Editing a minibinder against a Fur family regulator from Nonomuraea

A tyrosine projects from a helix in the middle of this site, with threonines a turn before it and an arginine next door. It belongs to the target, a Fur family ferric uptake transcriptional regulator from Nonomuraea, whose sequence here may represent only one domain. All structures and binding effects below were computed, not measured, and may be mistaken.

Target sequence: MTPSSTATALLKNVGLSPTRQRRVVVERLIGLERPVSAQALHEELQANGARLGLTTVYRTLNALAENGLAHVFEDHGETTYRLCGPNHHHHLVCQSCGTVIEGPPVPELGRWLRRLGTEHGFQAERHHFEVYGTCGTCRLAGEPGTIAPPTQ

Starting binder, 69 residues: SPPYYKNYSKELRKKAYKELIKDFEKKAKKLGSKELLEKVEESAKKVEEGEFYGAEKVFDILDERLGLN

Co-folded model of the target and the binder:
């Protein structure tokens, strides 16, 4: 699925018309792995030539969060957002093509993390992790020993 | 996390709109515009009252006047 078709589906799920401006917001979120504030996202989109209002960004993010399609975090008192997919626990993420492989929960790790938190007086409520690498398809296309490191 | 469930949706939206209002206020102050600051105050009152549709109309005006569209 393309980021544009995924963004359209997400917007329809929260009852928003998939306007170009709203799709641009969601498409950028699809490409982000870390939570982002509405202000930072708006600034990035404007720097890349998108013309959209700050209110459009807030409305889109809030609709996603209110419908459980984005997780909301607090970072130094600021609200930040990250898209969540269904049954999201652990991911293998291809850094070349962006393919995401979802892994099942690991109960033993969760138990260990909760115990660790308790030992330090920390209330551990949830966890997830992502493994970044290269999927099999991209490894085959990029033949070992022939791919130069990016100069960038 | 439980704080992100739907039964917090009005509080989540109110918090997010208060952050938007602070950003508009900062921009209006930088311009030195009393008119824009009055609009910011109008939107803040609507958000506090839970009048989110009305607040969003004021936000659209602020976006336009601050050149954010």
């Amino acid at each position: 699925m393309t980021p544009s078709s995924t963004a359209t589906a997400l917007l329809k799920n929260v009852g928003l018309s998939p306007t170009r401006q709203r799709r641009v917001v969601v498409e950028r979120l699809i490409g982000l792995e870390r939570p982002v504030s509405a202000q930072a996202l708006h600034e990035e989109l404007q720097a890349n030539g998108a013309r959209l209002g700050l209110t459009t960004v807030y409305r889109t993010l809030n609709a996603l969060a209110e419908n459980g399609l984005a997780h909301v975090f607090e970072d130094h008192g600021e609200t930040t957002y990250r898209l969540c997919g269904p049954n999201h626990h652990h991911h293998l993420v291809c850094q070349s093509c962006g393919t995401v492989i979802e892994g099942p929960p690991v109960p033993e790790l969760g138990r260990w993390l909760r115990r660790l938190g308790t030992e330090h007086g920390f209330q551990a409520e949830r966890h997830h992790f992502e493994v970044y690498g290269t999927c099999g398809t991209c490894r085959l296309a990029g033949e070992p020993g022939t791919i130069a490191p990016p100069t960038q | 996390s439980p704080p992100y469930y739907k039964n917090y949706s009005k509080e989540l939206r109110k918090k997010a709109y208060k952050e938007l209002i602070k950003d508009f206020e900062k921009k209006a102050k930088k311009l030195g515009s009393k008119e824009l600051l009055e609009k910011v105050e109008e939107s803040a009152k609507k958000v506090e009252e839970g009048e989110f549709y009305g607040a969003e109309k004021v936000f659209d005006i602020l976006d336009e006047r601050l050149g954010l569209n």

The binder's first helix lay across that tyrosine, target Y58, and reached the strand residues V72 and T79. Its third helix faced the target's G53, L54, T55 and R59, and its tail rested on target H42. Each candidate was made from the best design so far, called the reference, and compared with it. Edits always refer to binder positions.

The first candidate, E56D, was predicted to destabilize the complex severely. In the reference, E56 on the third helix lay against target R59, forming a salt bridge and a hydrogen bond involving backbone. The variant had no reliable pose. Aspartate keeps the charge but is one carbon shorter, so reach probably mattered here as well as charge. The starting design remained the reference.

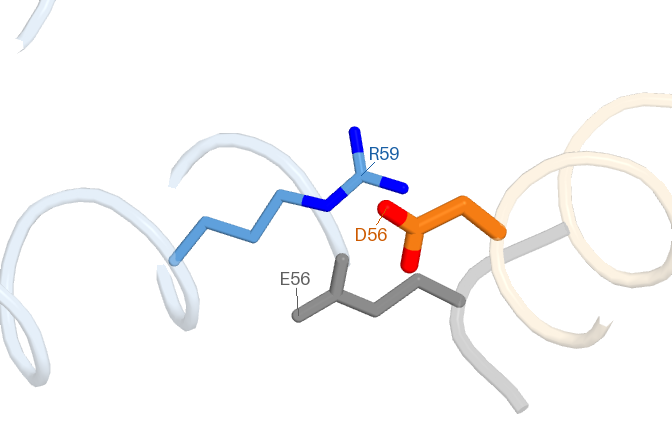
E56D laid onto the earlier pose beside target R59, with the old side chain gray, the new one orange and target residues blue. These views use one predicted model apiece and draw its polar contacts as dashes; a bond that most other predictions lack is treated as absent in the text.

R13E together with D60E came out far behind in the prediction. Binder R13, on the first helix, had formed a salt bridge with target E66, and binder D60, on the third, had formed one with target R59. The variant could not be placed with confidence. Reversing the charge at 13 would set two acids face to face, while lengthening 60 could disturb its pairing, but the two effects could not be separated. Neither edit was kept.

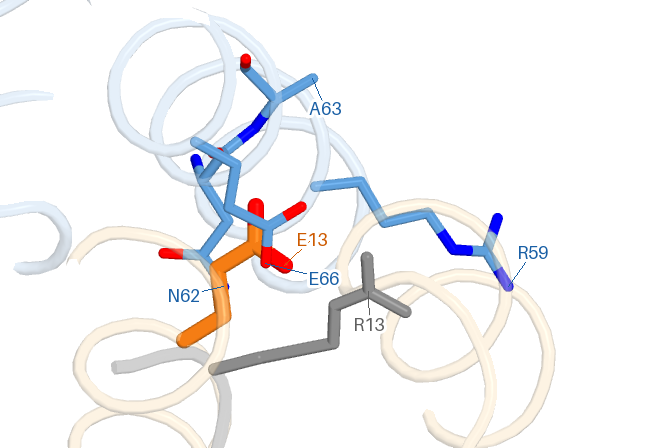
R13E laid onto the earlier pose, with target R59, N62, A63 and E66.

With L20Y, predicted binding was much weaker. L20 on the first helix had nestled among target L54, T55 and Y58, and no trustworthy arrangement emerged with tyrosine in its place. A space that suited leucine may well have been too tight for a rigid ring tipped with a hydroxyl. Leucine stayed.

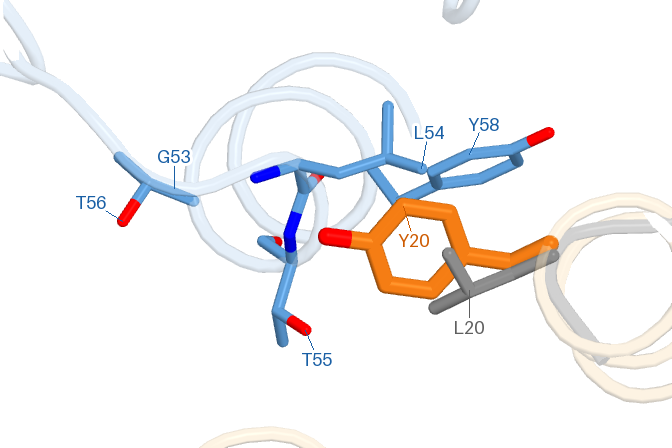
L20Y superimposed on the earlier pose, near target L54, T55 and Y58.

R13T was predicted to be very harmful. It took away the arginine that paired with target E66, and the binder's position became uncertain. Threonine introduces no repelling charge, so simply losing the long, positive side chain appeared to be enough. That would also fit the earlier candidate containing R13E. The edit was dropped.

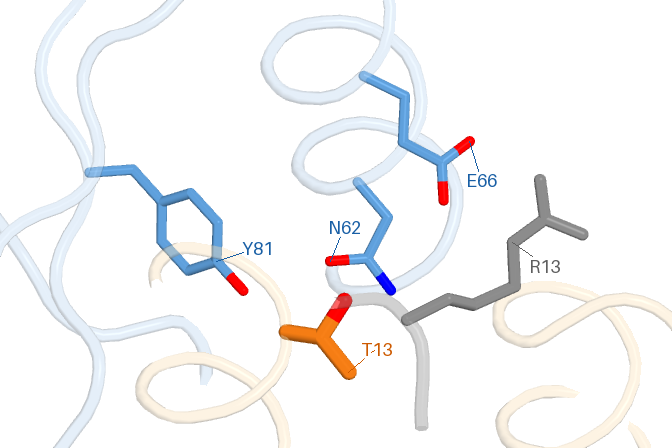
R13T laid onto the earlier pose, with target N62, E66 and Y81.

The pair S1E and E19V was predicted to impair binding greatly. S1, at the binder's tip, had made no lasting contact with the target. E19 on the first helix had leaned on target T79 and hydrogen bonded to it, including to its backbone. No dependable pose was found for the variant. Valine has no polar side chain to make such bonds, which made it the likelier cause, though it was not tested alone. Both edits were discarded.

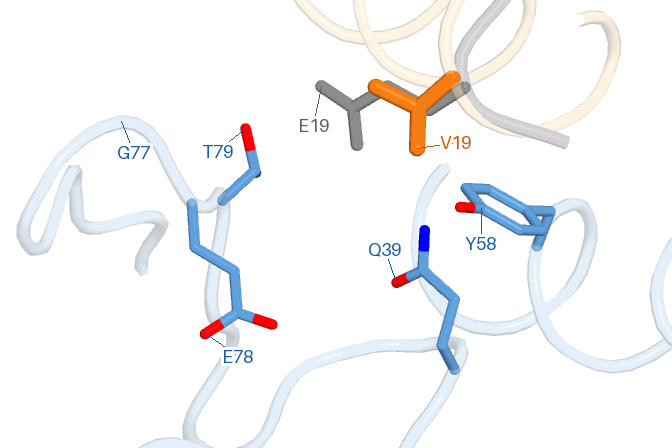
E19V, with target Y58, E78 and T79 among the surrounding residues.

E19D was predicted to be harmless, with no clear gain either. The shorter acid still hydrogen bonded to target T79. It gave up the bond to that residue's backbone and the close packing there, and touched target Y58 instead. Read alongside the valine candidate, this suggested that position 19 needed a hydrogen bonding group but had some latitude in length. The reference kept its glutamate.

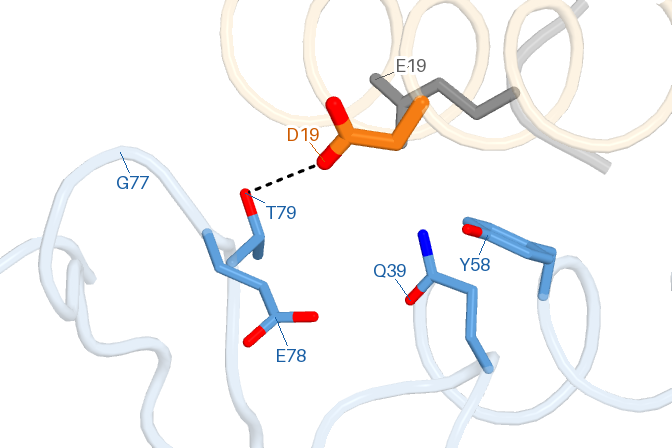
E19D, shown with target Y58, T79 and nearby residues.

P2A came out ahead in the prediction. Neither proline nor alanine at this position, at the beginning of the first helix, made steady contact with the target, so the contacts did not explain the gain. An effect on how the helix starts was possible but remained a guess. This candidate became the reference, and A2 was carried forward.

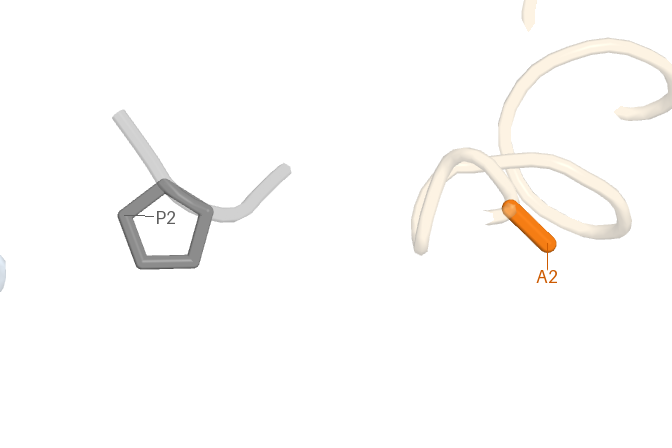
P2A with the old binder laid onto the new pose, where no target residue is close enough to be drawn.

Predicted binding was weaker with L12M. L12 on the first helix had sat against target V72, whereas methionine only grazed it. The binder also shifted, and its far end lost contacts: D63 and L68 no longer packed against target L54, and L68 lost its backbone hydrogen bond to target H42. Branched leucine seemed to seat this end of the helix better than a slender, flexible chain did, and it was retained.

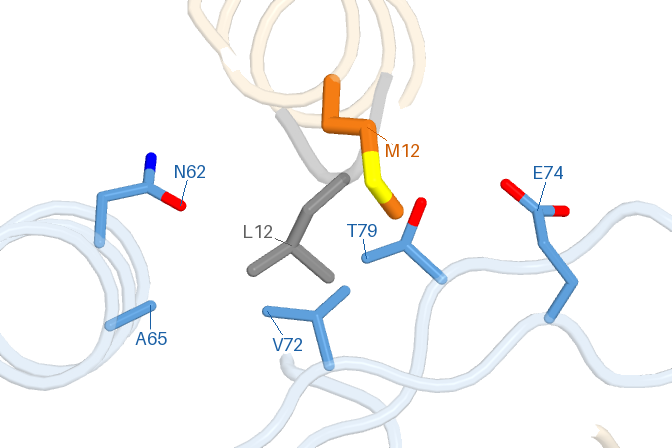
L12M, with target A65, V72 and their neighbors.

K15H combined with A16L was predicted to destabilize the complex strongly. Both positions lie on the first helix. K15 had hydrogen bonded to target T79 and the backbone of target G77, while A16 lay against target Y58. The modelling gave no convincing placement for the variant. Histidine might have lacked lysine's reach, and leucine might have crowded the tyrosine. Either could account for the result, and neither edit went forward.

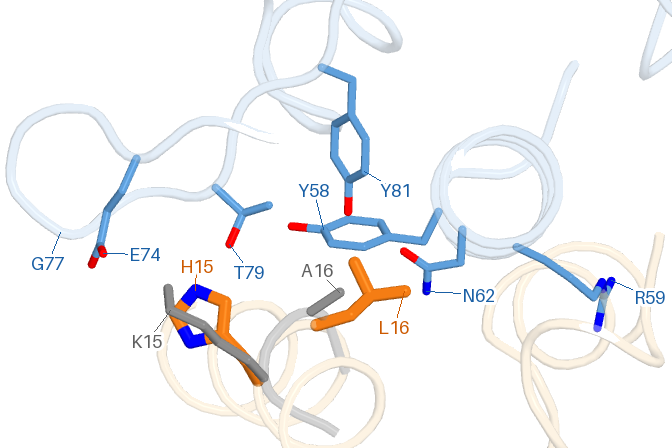
K15H and A16L laid onto the earlier pose, near target Y58, G77 and T79.

For D63I, predicted binding fell far below that of the reference. D63 on the third helix had fitted against target G53, L54 and T55, hydrogen bonding to the backbone of the latter two and to the T55 side chain. Those two residues begin a target helix, where exposed backbone NH groups welcome a carboxylate as a cap. Isoleucine cannot serve that role, a plausible reason why the variant had no settled pose. Aspartate stayed.

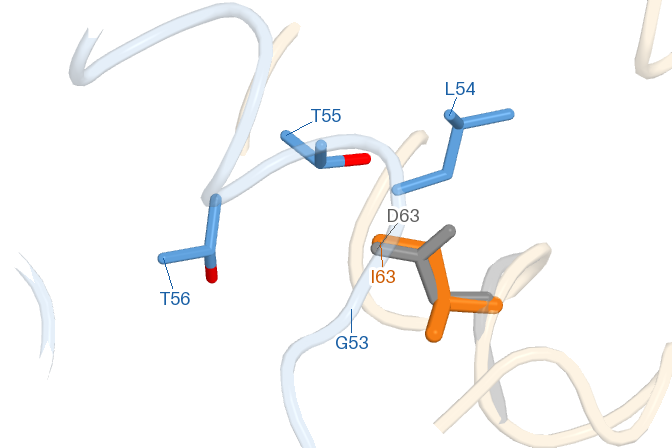
D63I placed on the earlier pose, with target G53, L54, T55 and T56.

F59L with D63G also finished far behind in the prediction. Binder F59, on the third helix, had packed against target T55 and made a backbone hydrogen bond with it, a turn away from the D63 cap. The variant's pose was unreliable. Glycine removes the capping side chain and tends to loosen helices, which could be explanation enough, so little could be concluded about leucine at 59. The pair was set aside.

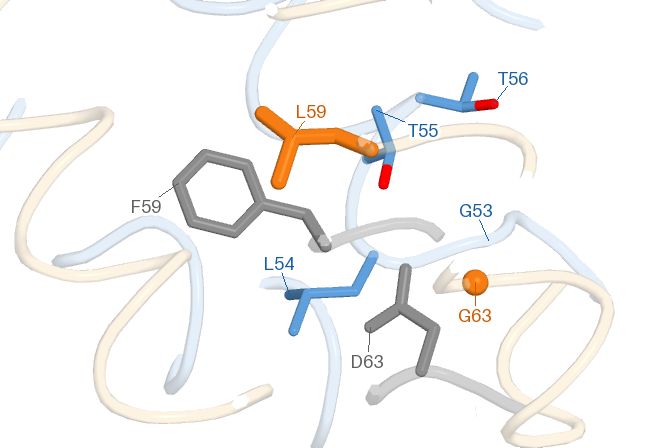
F59L and D63G, with target G53 through T56.

D63E was predicted to impair binding severely. Glutamate preserved the carboxylate that had bonded to target L54 and T55, yet no credible pose was obtained. The extra carbon presumably put that group out of register with the target backbone. Together, the variants at 63 pointed to a need for both the chemistry and the length of aspartate. The reference was unchanged.

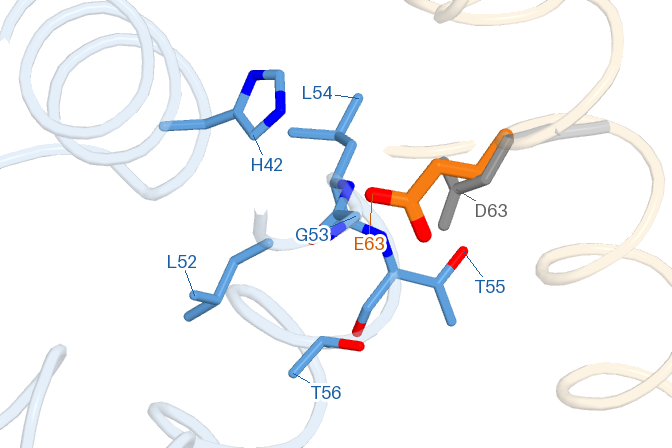
D63E laid onto the earlier pose, with target L54, T55 and surrounding residues.

G67S and L68G, made together in the tail, were predicted to be highly harmful. G67 had no steady contact with the target, but L68 had rested on target H42 and L54 and made a backbone hydrogen bond to H42. The variant's placement was left unresolved. Stripping away the leucine probably removed a hydrophobic anchor, although serine might also have restricted a turn that glycine allowed. Neither was adopted.

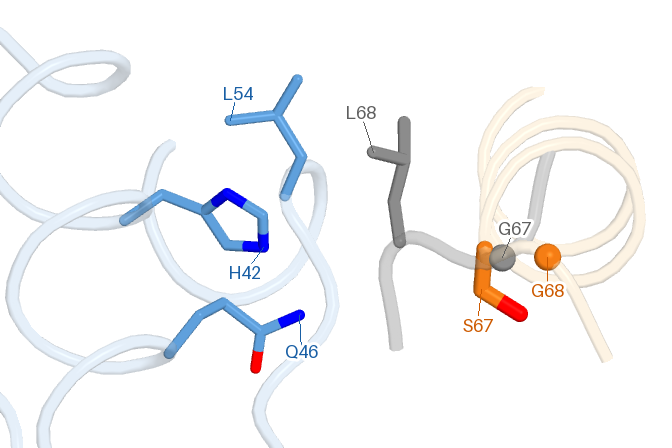
G67S and L68G superimposed on the earlier pose, with target H42, Q46 and L54.

L68I came out far behind in the prediction too. Isoleucine matches leucine in size and hydrophobicity, but no pose could be assigned confidently. Its branch lies closer to the backbone, which may have spoiled the fit against target H42 and L54 or changed the path of the tail. Shape therefore seemed to count at this position, and L68 was kept.

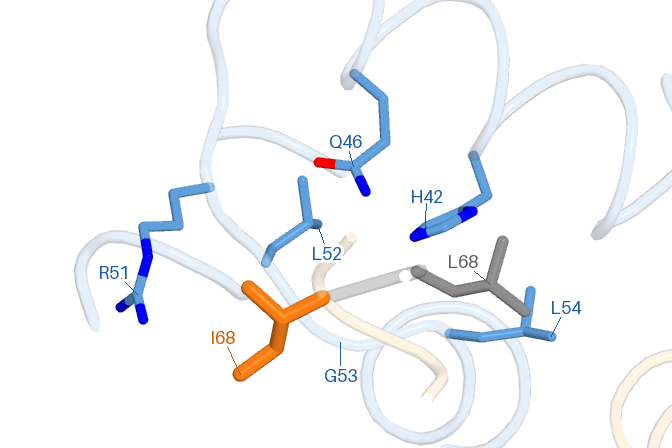
L68I, with target H42, L54 and nearby residues.

D23E together with F59M was predicted to improve binding greatly. On the first helix, D23 had hydrogen bonded to target Y58, while the longer E23 lay against target Q39. On the third, M59 preserved the packing and backbone hydrogen bond that phenylalanine had made with target T55. The binder shifted, bringing its Y17 against target Y58 and giving its N69 a backbone hydrogen bond to target R51. The gain may have come from this reseating, but it could not be credited to either edit alone. Both joined P2A in the new reference.

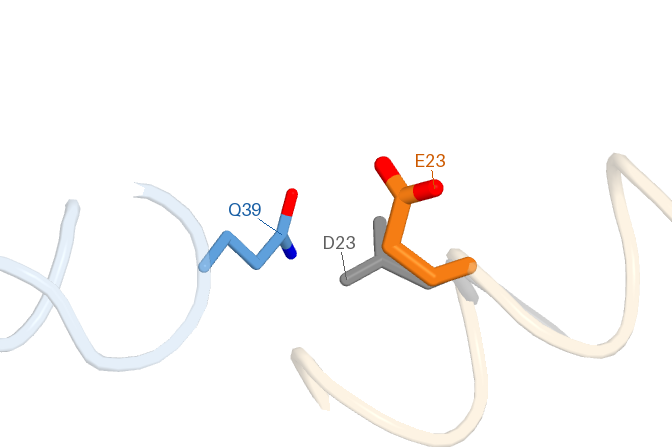
D23E beside target Q39, with the old binder laid onto the new pose.

Y8M was predicted to destabilize the complex substantially. Y8 on the first helix had only brushed target Q152, whereas methionine packed against target N62, A65 and E66, and the pose moved. Those added contacts did not explain the loss. Perhaps they came at the cost of a less favorable overall seating, or the tyrosine had supported the binder's own fold. The edit was not kept.

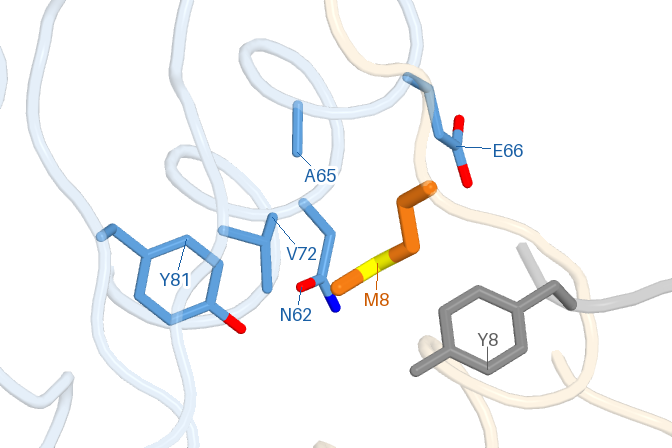
Y8M near target N62, A65 and E66, with the old binder laid onto the new pose.

E23K left predicted binding much weaker. Lysine hydrogen bonded to target Q39, where glutamate had only packed, but the binder shifted. Its K15 lost the hydrogen bond to target T79, and its N69 lost the one to target R51. The new local bond apparently did not make up for these losses. Since both references with differing residues here had carried an acid, the position may prefer negative charge, though no salt bridge showed why. E23 stayed.

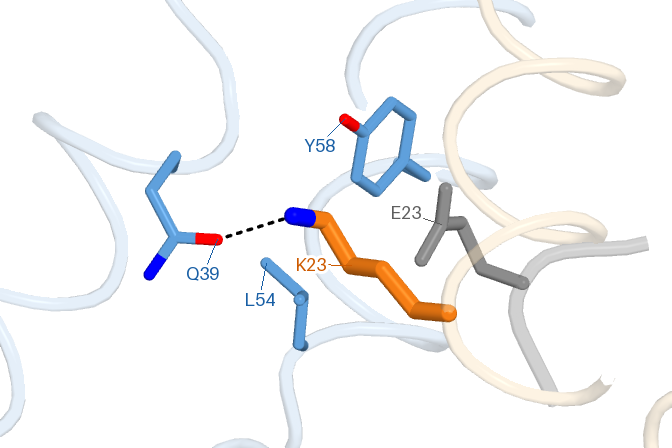
E23K, with target Q39, L54 and Y58.

The best design overall carried P2A, D23E and F59M. It came out far ahead of the start in the prediction, with a confidently modelled interface.

Final binder: SAPYYKNYSKELRKKAYKELIKEFEKKAKKLGSKELLEKVEESAKKVEEGEFYGAEKVMDILDERLGLN

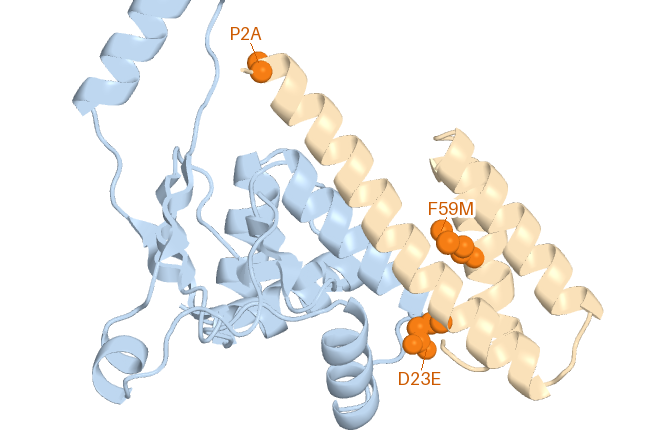
The whole final complex, with the target pale blue, the binder pale orange and the side chains that differ from the start as orange spheres.

For this target, the predictions favored an aspartate at binder position 63 to cap the helix beginning at target L54 and T55. They favored a full-length glutamate at 56 against target R59, and an arginine at 13 opposite target E66. Leucine was preferred at 12 against target V72, at 20 among target L54, T55 and Y58, and at 68 against target H42 and L54. Either acid served at 19 for bonding to target T79. E23 and M59 were favored as a pair, and A2 helped without touching the target. K15, A16 and D60 were retained, though their replacements were only tested in combination.

The predictions argued against charge reversal at 13 or 23, a bulky ring at 20 and methionine at 8 or 12. They also warned against treating similar residues as interchangeable: a carbon less at 56, a carbon more at 63 or a relocated branch at 68 each cost the binder a reliable pose. An added local contact was no assurance of stronger predicted binding when the rest of the binder moved with it.